# Designing a minibinder against methylmalonyl-CoA epimerase

The binder covers a patch of methylmalonyl-CoA epimerase, from unclassified Gammaproteobacteria, made up of a helix near the C-terminus, adjacent strands and several loops. This surface mixes aromatic side chains with polar and charged ones. All structures and binding effects described here are model predictions, with no experiment behind them.

Target sequence: MKPSFPGVFQYAYFVDNIEQAATQFSTLLGAGPFFVAKHHKTEQFWYRNEPIEADVSYAFAYAGDAQIQLIEQHDETPSIYRDMFAPGTFGLHHVARLVEDYASAKGELSSAGFELACELHADGVWAAYFDTRSAIHCYTEVHSISDNILATFDRWRTANRDFEPGQSALFGTSRSN

Starting binder, three helices in 66 residues: MRERLKRKIEKFREIIEEAKERGENINFYSLFNFFFDLRDEILAAGDSELLEELNEAYREYEEAFR

Computed backbone of the complex, before any changes:
């Protein structure tokens, strides 16, 4: 199976606080502005085959061609983030690929012996998270494609090209000019 | 053109209010793309008053889903 897009498109970090992390990623990597989906709810969500959905917020930005995702969990619900990070610890959680053939991409990871740890349907797309820590020290997400998602990612990438030093790291804050 | 743009801002608010009333999630990517398509149209029109109105509607969305 050959990918329809360049390999990894997203690097996702589990963080203590999105605003603080966004500021650090902006300062260190030029990532920004970050677009926040607070307390994101999905249409369908499974954690280890149970309908258990943790209360998480996401933030997304580009640093050049790399998409950075920040993830903050607000509760103690079991999750793939809590599975990886002990209380009070944070870091890179997963890398993601955009795939045209979602079922085939999932099948490749399952056939290689990796566990499907989480799957969701939201915002017109599917995402599946495989526990690949034994091989690459993080989870691997396969993410389906829609026209909306591609347009969104292009807008986020474009926003980074226009992002200037000193601007607020979060889109829509009072420091926006 | 201004009337059509104002109507789109009203539509953006209606989507948010309907979701609030029903306790339903909003398709984040669709809402985001609606917002930015509209923002691009307003910027092309050079209408700073409508741009501020749209930005206010976006802040209302952020407050509603805190």
């Amino acid at each position: 199976m050959k990918p329809s897009f360049p390999g990894v498109f997203q690097y996702a970090y589990f963080v203590d606080n999105i605003e603080q992390a966004a500021t650090q990623f902006s300062t260190l990597l030029g990532a920004g502005p970050f677009f926040v989906a607070k307390h994101h709810k999905t249409e369908q969500f499974w954690y280890r085959n149970e309908p258990i959905e943790a209360d998480v917020s996401y933030a997304f930005a580009y640093a050049g061609d790399a998409q950075i995702q920040l993830i903050e969990q607000h509760d103690e619900t079991p999750s793939i983030y809590r599975d990886m990070f002990a209380p009070g610890t944070f870091g890179l959680h997963h890398v993601a690929r955009l795939v045209e053939d979602y079922a085939s991409a999932k099948g490749e990871l399952s056939s290689a012996g990796f566990e499907l740890a989480c799957e969701l349907h939201a915002d017109g797309v599917w995402a599946a998270y495989f526990d690949t820590r034994s091989a690459i020290h993080c989870y691997t997400e396969v993410h389906s494609i829609s026209d909306n998602i591609l347009a969104t990612f292009d807008r986020w990438r474009t926003a980074n090209r226009d992002f200037e030093p000193g601007q607020s790291a979060l889109f829509g804050t009072s420091r926006s000019n | 053109m201004r009337e059509r743009l104002k109507r789109k801002i009203e539509k953006f608010r209606e989507i948010i209010e309907e979701a609030k009333e029903r306790g339903e999630n909003i398709n984040f990517y669709s809402l985001f793309n609606f917002f930015f398509d509209l923002r691009d149209e307003i910027l092309a029109a050079g209408d700073s008053e409508l741009l501020e109105e749209l930005n206010e509607a976006y802040r209302e969305y952020e407050e509603a889903f805190r």

Each design applies substitutions to the reference, the best binder so far. Residues belong to the binder unless marked as the target's.

## Design 1

F28→I + D37→Q in helix 2, with Y58→L in helix 3, is disfavored by the calculation. Two aromatic rings and a negative charge are removed. Neither this design nor the starting binder can be placed reliably on the target, so contacts offer no explanation.

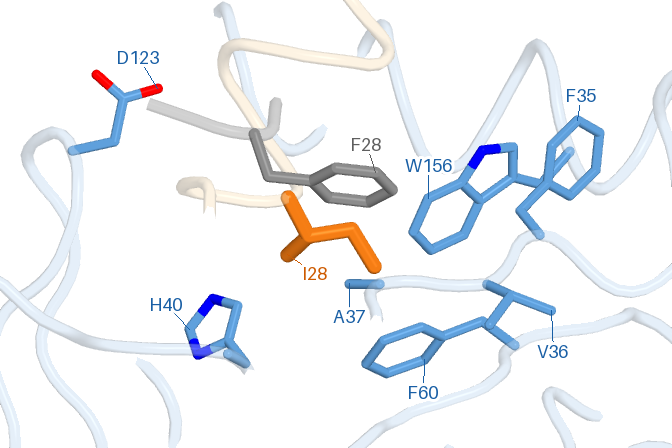
F28→I near target F35, V36, A37 and W156, with the old side chain gray, the new one orange and target residues blue. In every panel, a dashed line is a polar contact in that particular model; the description keeps to bonds found in a majority of the models.

## Design 2

N25→H in the loop before helix 2, with F65→Q in helix 3, is predicted to stabilize the complex. A well-defined binding mode emerges, with H25 against target K41 and Q65 against target K38. Glutamine may suit this charged loop better than phenylalanine, although either substitution could be responsible. Both enter the reference.

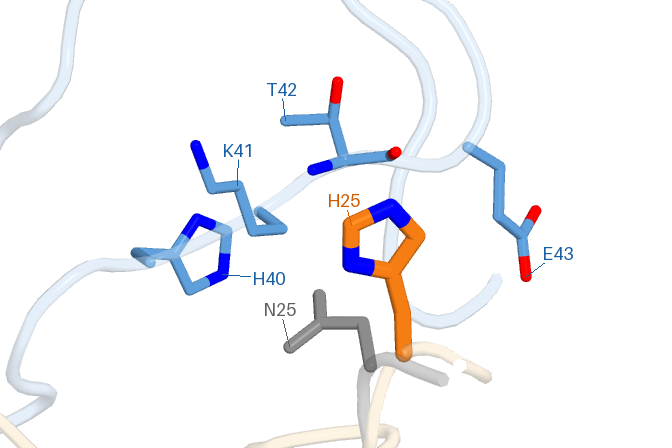
N25→H beside target H40, K41, T42 and E43.

## Design 3

H25→W + N27→R + F36→K comes out far behind in the prediction. In the reference, loop residues H25 and N27 meet target K41 and D123, respectively, while F36 in helix 2 lies against target F35, R155 and F171. The binder's placement now becomes uncertain. Lysine beside target R155 could be repelled, and the larger loop residues may also fit poorly.

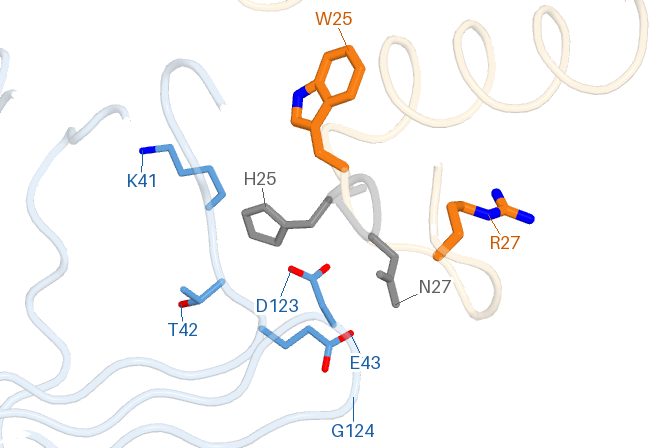
H25→W + N27→R, overlaid on the reference pose, near target K41, E43 and D123.

## Design 4

With F28→M + Y29→H + F32→R in helix 2, predicted affinity is much lower. All three original rings touch target W156. F28 also reaches target V36, A37 and F60, Y29 reaches target D123, I149 and T152, and F32 reaches target F35. No dependable pose remains, plausibly because polar and charged groups disrupt this largely hydrophobic cluster.

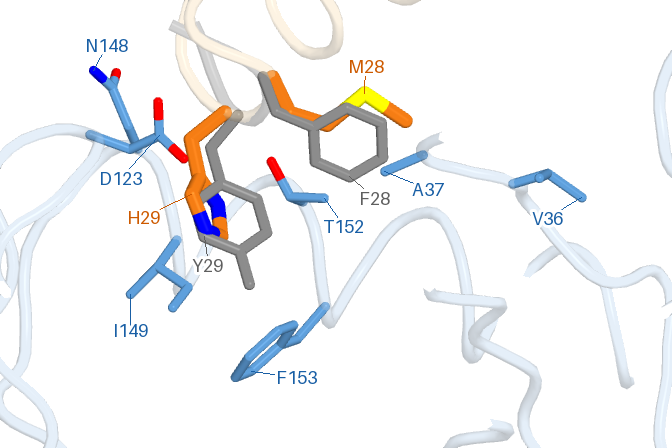
F28→M + Y29→H, overlaid on the reference pose, near target V36, A37, D123, I149 and T152.

## Design 5

F35→P in helix 2, with E62→V in helix 3, is predicted to destabilize the complex greatly. F35 rests against target F171, whereas E62 only grazes target K38 and F171. The model cannot settle on a placement for the variant. Proline removes a ring and a backbone hydrogen-bond donor, so it may damage both packing and helix, though valine could contribute.

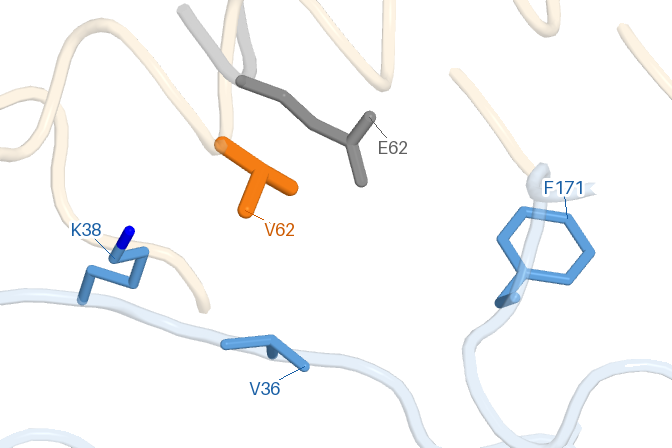
E62→V near target V36, K38 and F171.

## Design 6

F35→L alone comes out behind in the prediction. Leucine is hydrophobic and comfortable in a helix, yet the binding mode again becomes unclear. This suggests that the contact with target F171 depends on the size or flat face of phenylalanine.

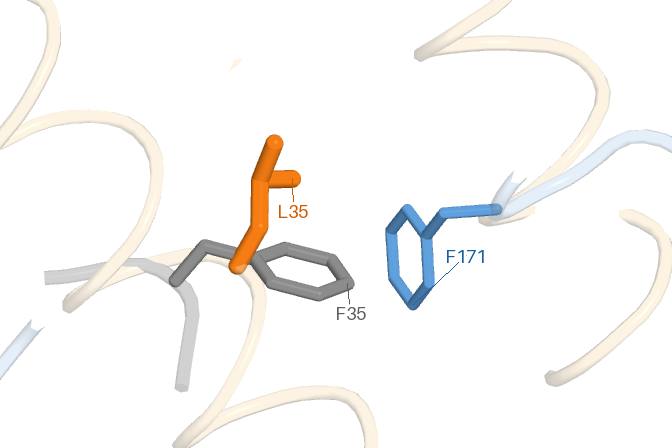
F35→L beside target F171.

## Design 7

Y29→E + N33→L + Q65→M is strongly disfavored by the calculation, and no reliable pose is found. Glutamate replaces a ring with a negative charge near target D123. Leucine cannot supply the hydrogen bonds that N33, in helix 2, makes to target T152 and the backbone of target N148. Methionine removes the amide beside target K38. Any of these could contribute.

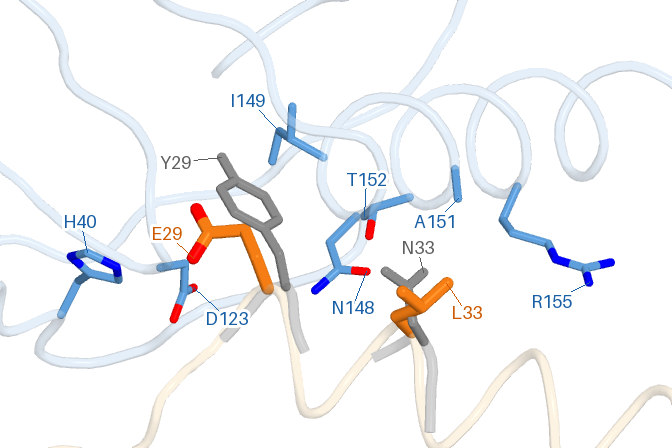
Y29→E + N33→L near target D123, N148, I149 and T152.

## Design 8

E62→L leaves predicted affinity essentially unchanged. The glutamate's faint contacts with target K38 and F171 give way to leucine resting against target G172, which Y58 now reaches too. The added contact brings no clear benefit here, and the reference keeps E62.

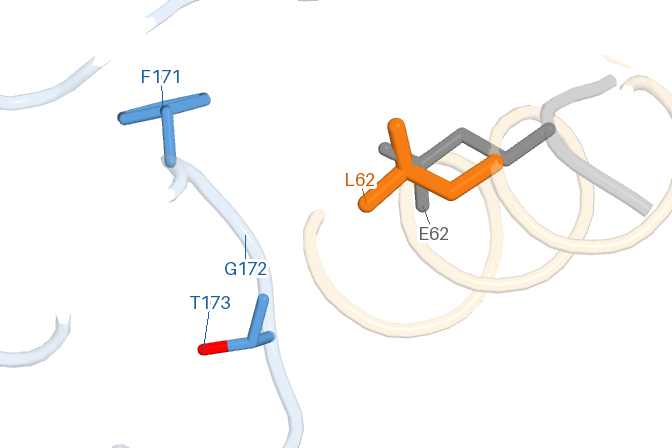
E62→L beside target F171, G172 and T173.

## Design 9

For H25→N + F28→Y + F32→Y, predicted affinity is lower, and the binder's position is uncertain. The loop loses the histidine that meets target K41, and both rings beside target W156 gain hydroxyl groups. Burying hydroxyls without partners may be costly, but the reversal at position 25 could equally explain the result.

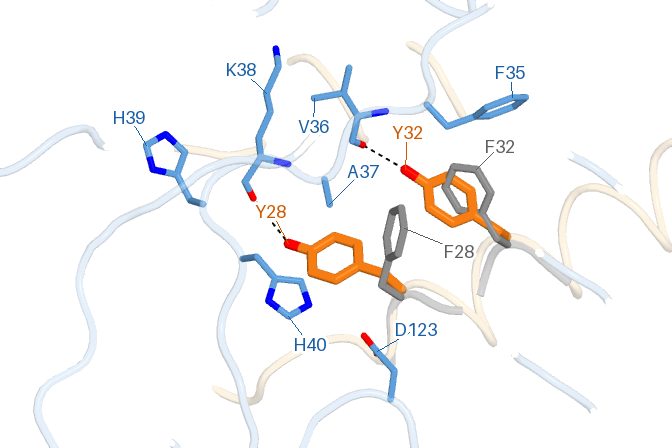
F28→Y + F32→Y near target F35, V36, A37 and D123.

## Design 10

R22→E in helix 1, F32→I in helix 2 and R66→N at the C-terminus together come out ahead in the prediction. Position 22 has no lasting target contact in either form. I32 lies against target T152, whereas F32 met target F35 and W156, and neighboring N33 gains contact with target A151. N66 hydrogen-bonds to target K38, replacing the arginine's interactions with target H39.

The smaller isoleucine may let helix 2 settle against the target helix, although no substitution is tested alone. All three are carried forward.

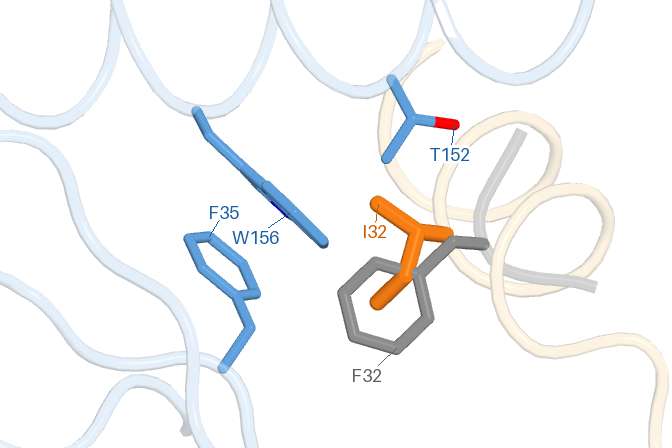
F32→I among target F35, T152 and W156.

## Design 11

F36→Y is predicted to destabilize the complex substantially. Tyrosine still touches target F35, R155 and F171, but N33 loses its contact with target A151 and its hydrogen bond to the backbone of target T152. The added hydroxyl may nudge helix 2 out of position, showing how a small change can disturb contacts a turn away.

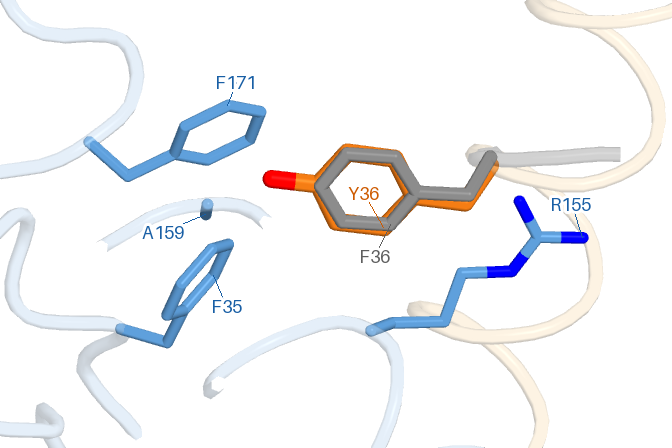
F36→Y among target F35, R155, A159 and F171.

## Design 12

The calculation strongly disfavors N33→D + R59→L + N66→E and yields no trustworthy placement. N33 hydrogen-bonds to side chains and backbone at target N148 and T152. Aspartate has a similar shape but cannot donate such bonds, a plausible source of the loss. However, the design also replaces R59 in helix 3, which brushes target G172, and N66, which bonds to target K38.

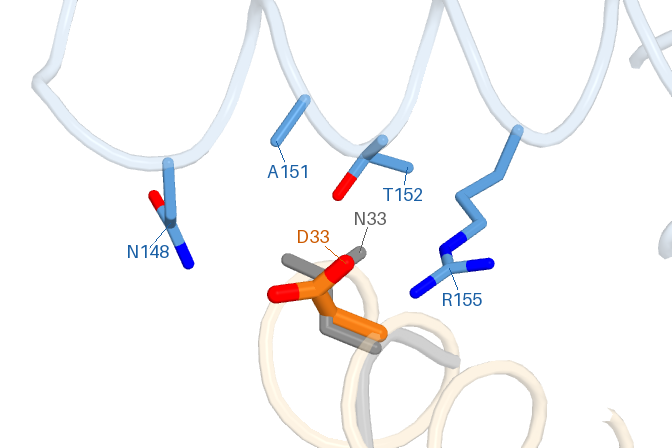
N33→D near target N148, A151, T152 and R155.

## Design 13

Predicted affinity falls sharply with F36→H + N66→Q, and the pose becomes uncertain. Histidine puts a smaller, polar ring against target F35, R155 and F171, while glutamine lengthens the side chain bonded to target K38. The earlier tyrosine result makes position 36 a likely contributor, without excluding position 66.

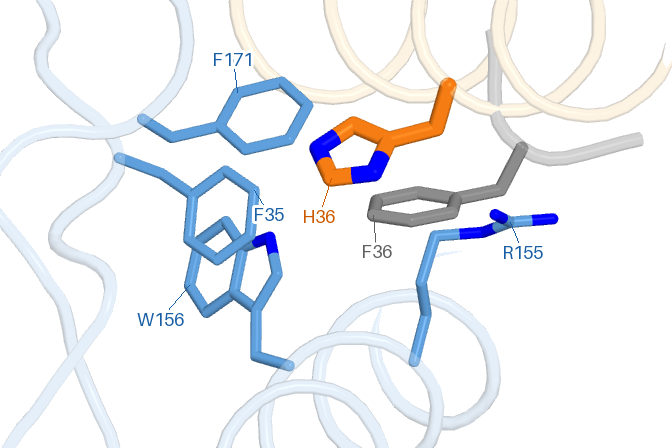
F36→H among target F35, R155, W156 and F171.

## Design 14

E62→L, now on the background of design 10, is strongly favored by the calculation. Glutamate only skims target K38, F171 and G172, whereas leucine sits against target G172. Glycine has no side chain, leaving backbone that a nonpolar group can cover.

The same contact forms in design 8 without benefit, so it cannot explain the difference. The gain may depend on the substitutions adopted in between. L62 joins the reference.

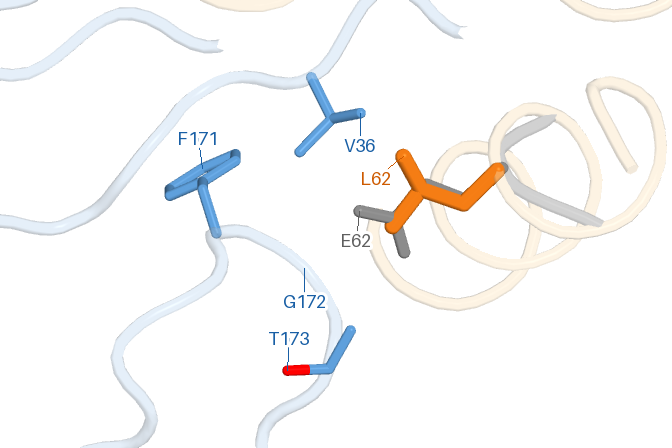
E62→L near target V36, F171, G172 and T173.

## Design 15

K20→R in helix 1 comes out level in the prediction. Both side chains are positive, and neither makes lasting contact with the target. Elsewhere H25 picks up contact with target K41, to no evident advantage. The reference stands.

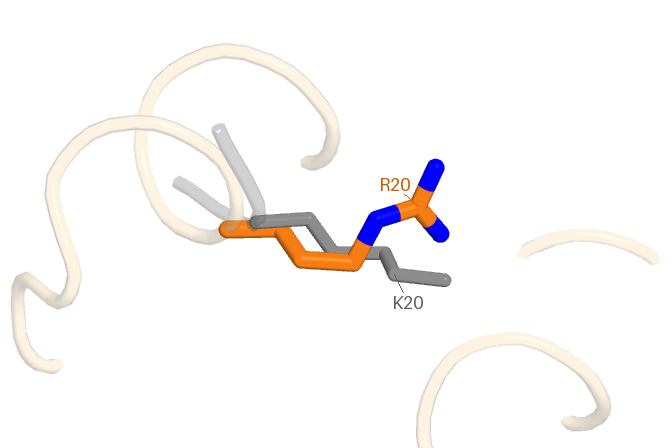
K20→R, with no target residue near enough to be drawn.

## Design 16

E17→R in helix 1, with S30→A in helix 2, has no clear effect on predicted affinity. Position 17 stays out of steady contact. Alanine gives up the serine's hydrogen bond to target N148 and only brushes that residue. Meanwhile N27 gains a hydrogen bond to the backbone of target D123, and Y29 reaches target N148, perhaps compensating. Neither substitution is kept.

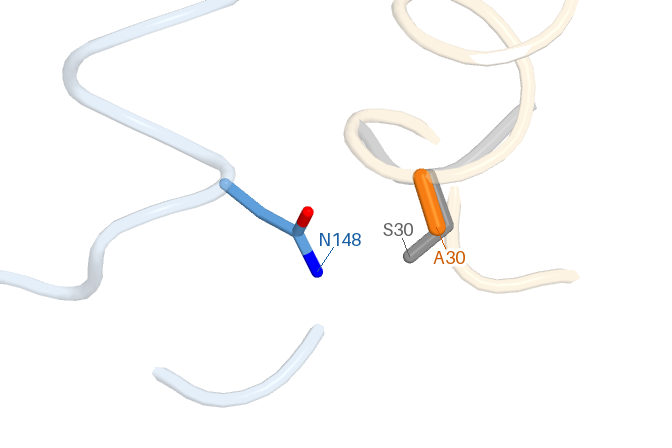
S30→A beside target N148.

## Design 17

S30→A + R39→Q, both in helix 2, is predicted to destabilize the complex. The hydrogen bond to target N148 is lost again, while H25 gains contact with target K41. Position 39 has no persistent target contact before or after. Since design 16 tolerates A30, the cost may involve the lost arginine or the absence of compensating contacts; the two cannot be separated.

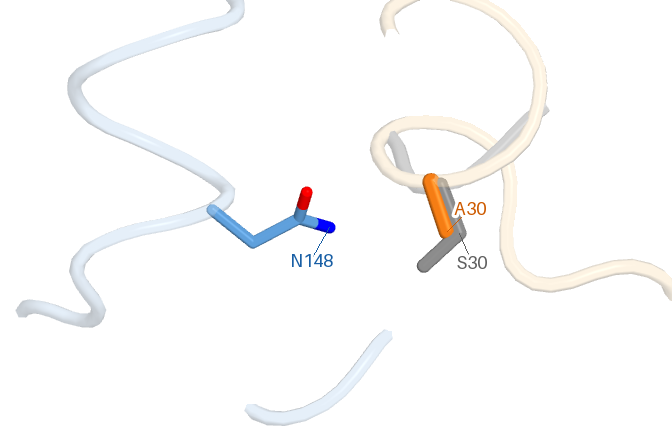
S30→A next to target N148.

## What the predictions favor

Design 14 is the best overall. It carries R22→E + N25→H + F32→I + E62→L + F65→Q + R66→N and comes out far ahead of the starting binder in the prediction, with a confidently modelled interface.

Final binder: MRERLKRKIEKFREIIEEAKEEGEHINFYSLINFFFDLRDEILAAGDSELLEELNEAYREYLEAQN

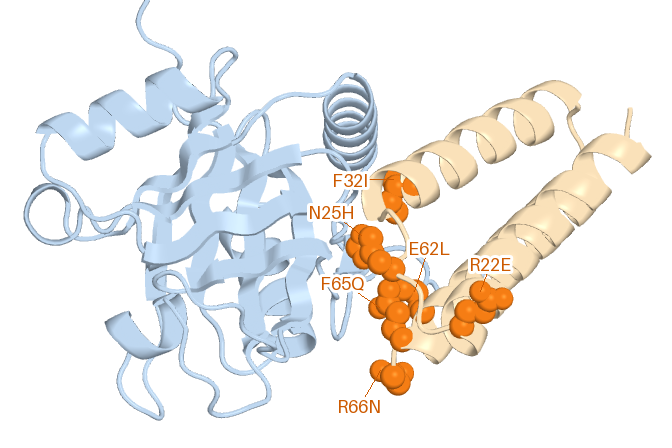
The final complex, with the target pale blue, the binder pale orange and side chains that differ from the start as orange spheres.

Helix 2 carries the core of the interface. The predictions favor aromatic F28 and Y29 around target W156, and phenylalanine at positions 35 and 36 against target F171. Those last two preferences have support from single substitutions. Position 32 accommodates the smaller hydrophobic isoleucine against target T152.

Polar groups border this core. N33 provides an amide for target N148 and T152, while the bond from S30 to target N148 appears more dispensable. D37 and D40 form salt bridges with target R155, although neither is tested alone. In the preceding loop, H25 hydrogen-bonds to target D123 and the backbone of target K41.

Along helix 3, the predictions favor leucine at position 62 against target G172, at least on the final background, with Y58 alongside. The amides of Q65 and N66 supply hydrogen bonds around target K38.

The changes to avoid, according to the calculation, are leucine at position 35, tyrosine at position 36 and, on evidence from combined substitutions, proline in helix 2, polar or charged replacements in its hydrophobic core, and loss of the N33 amide.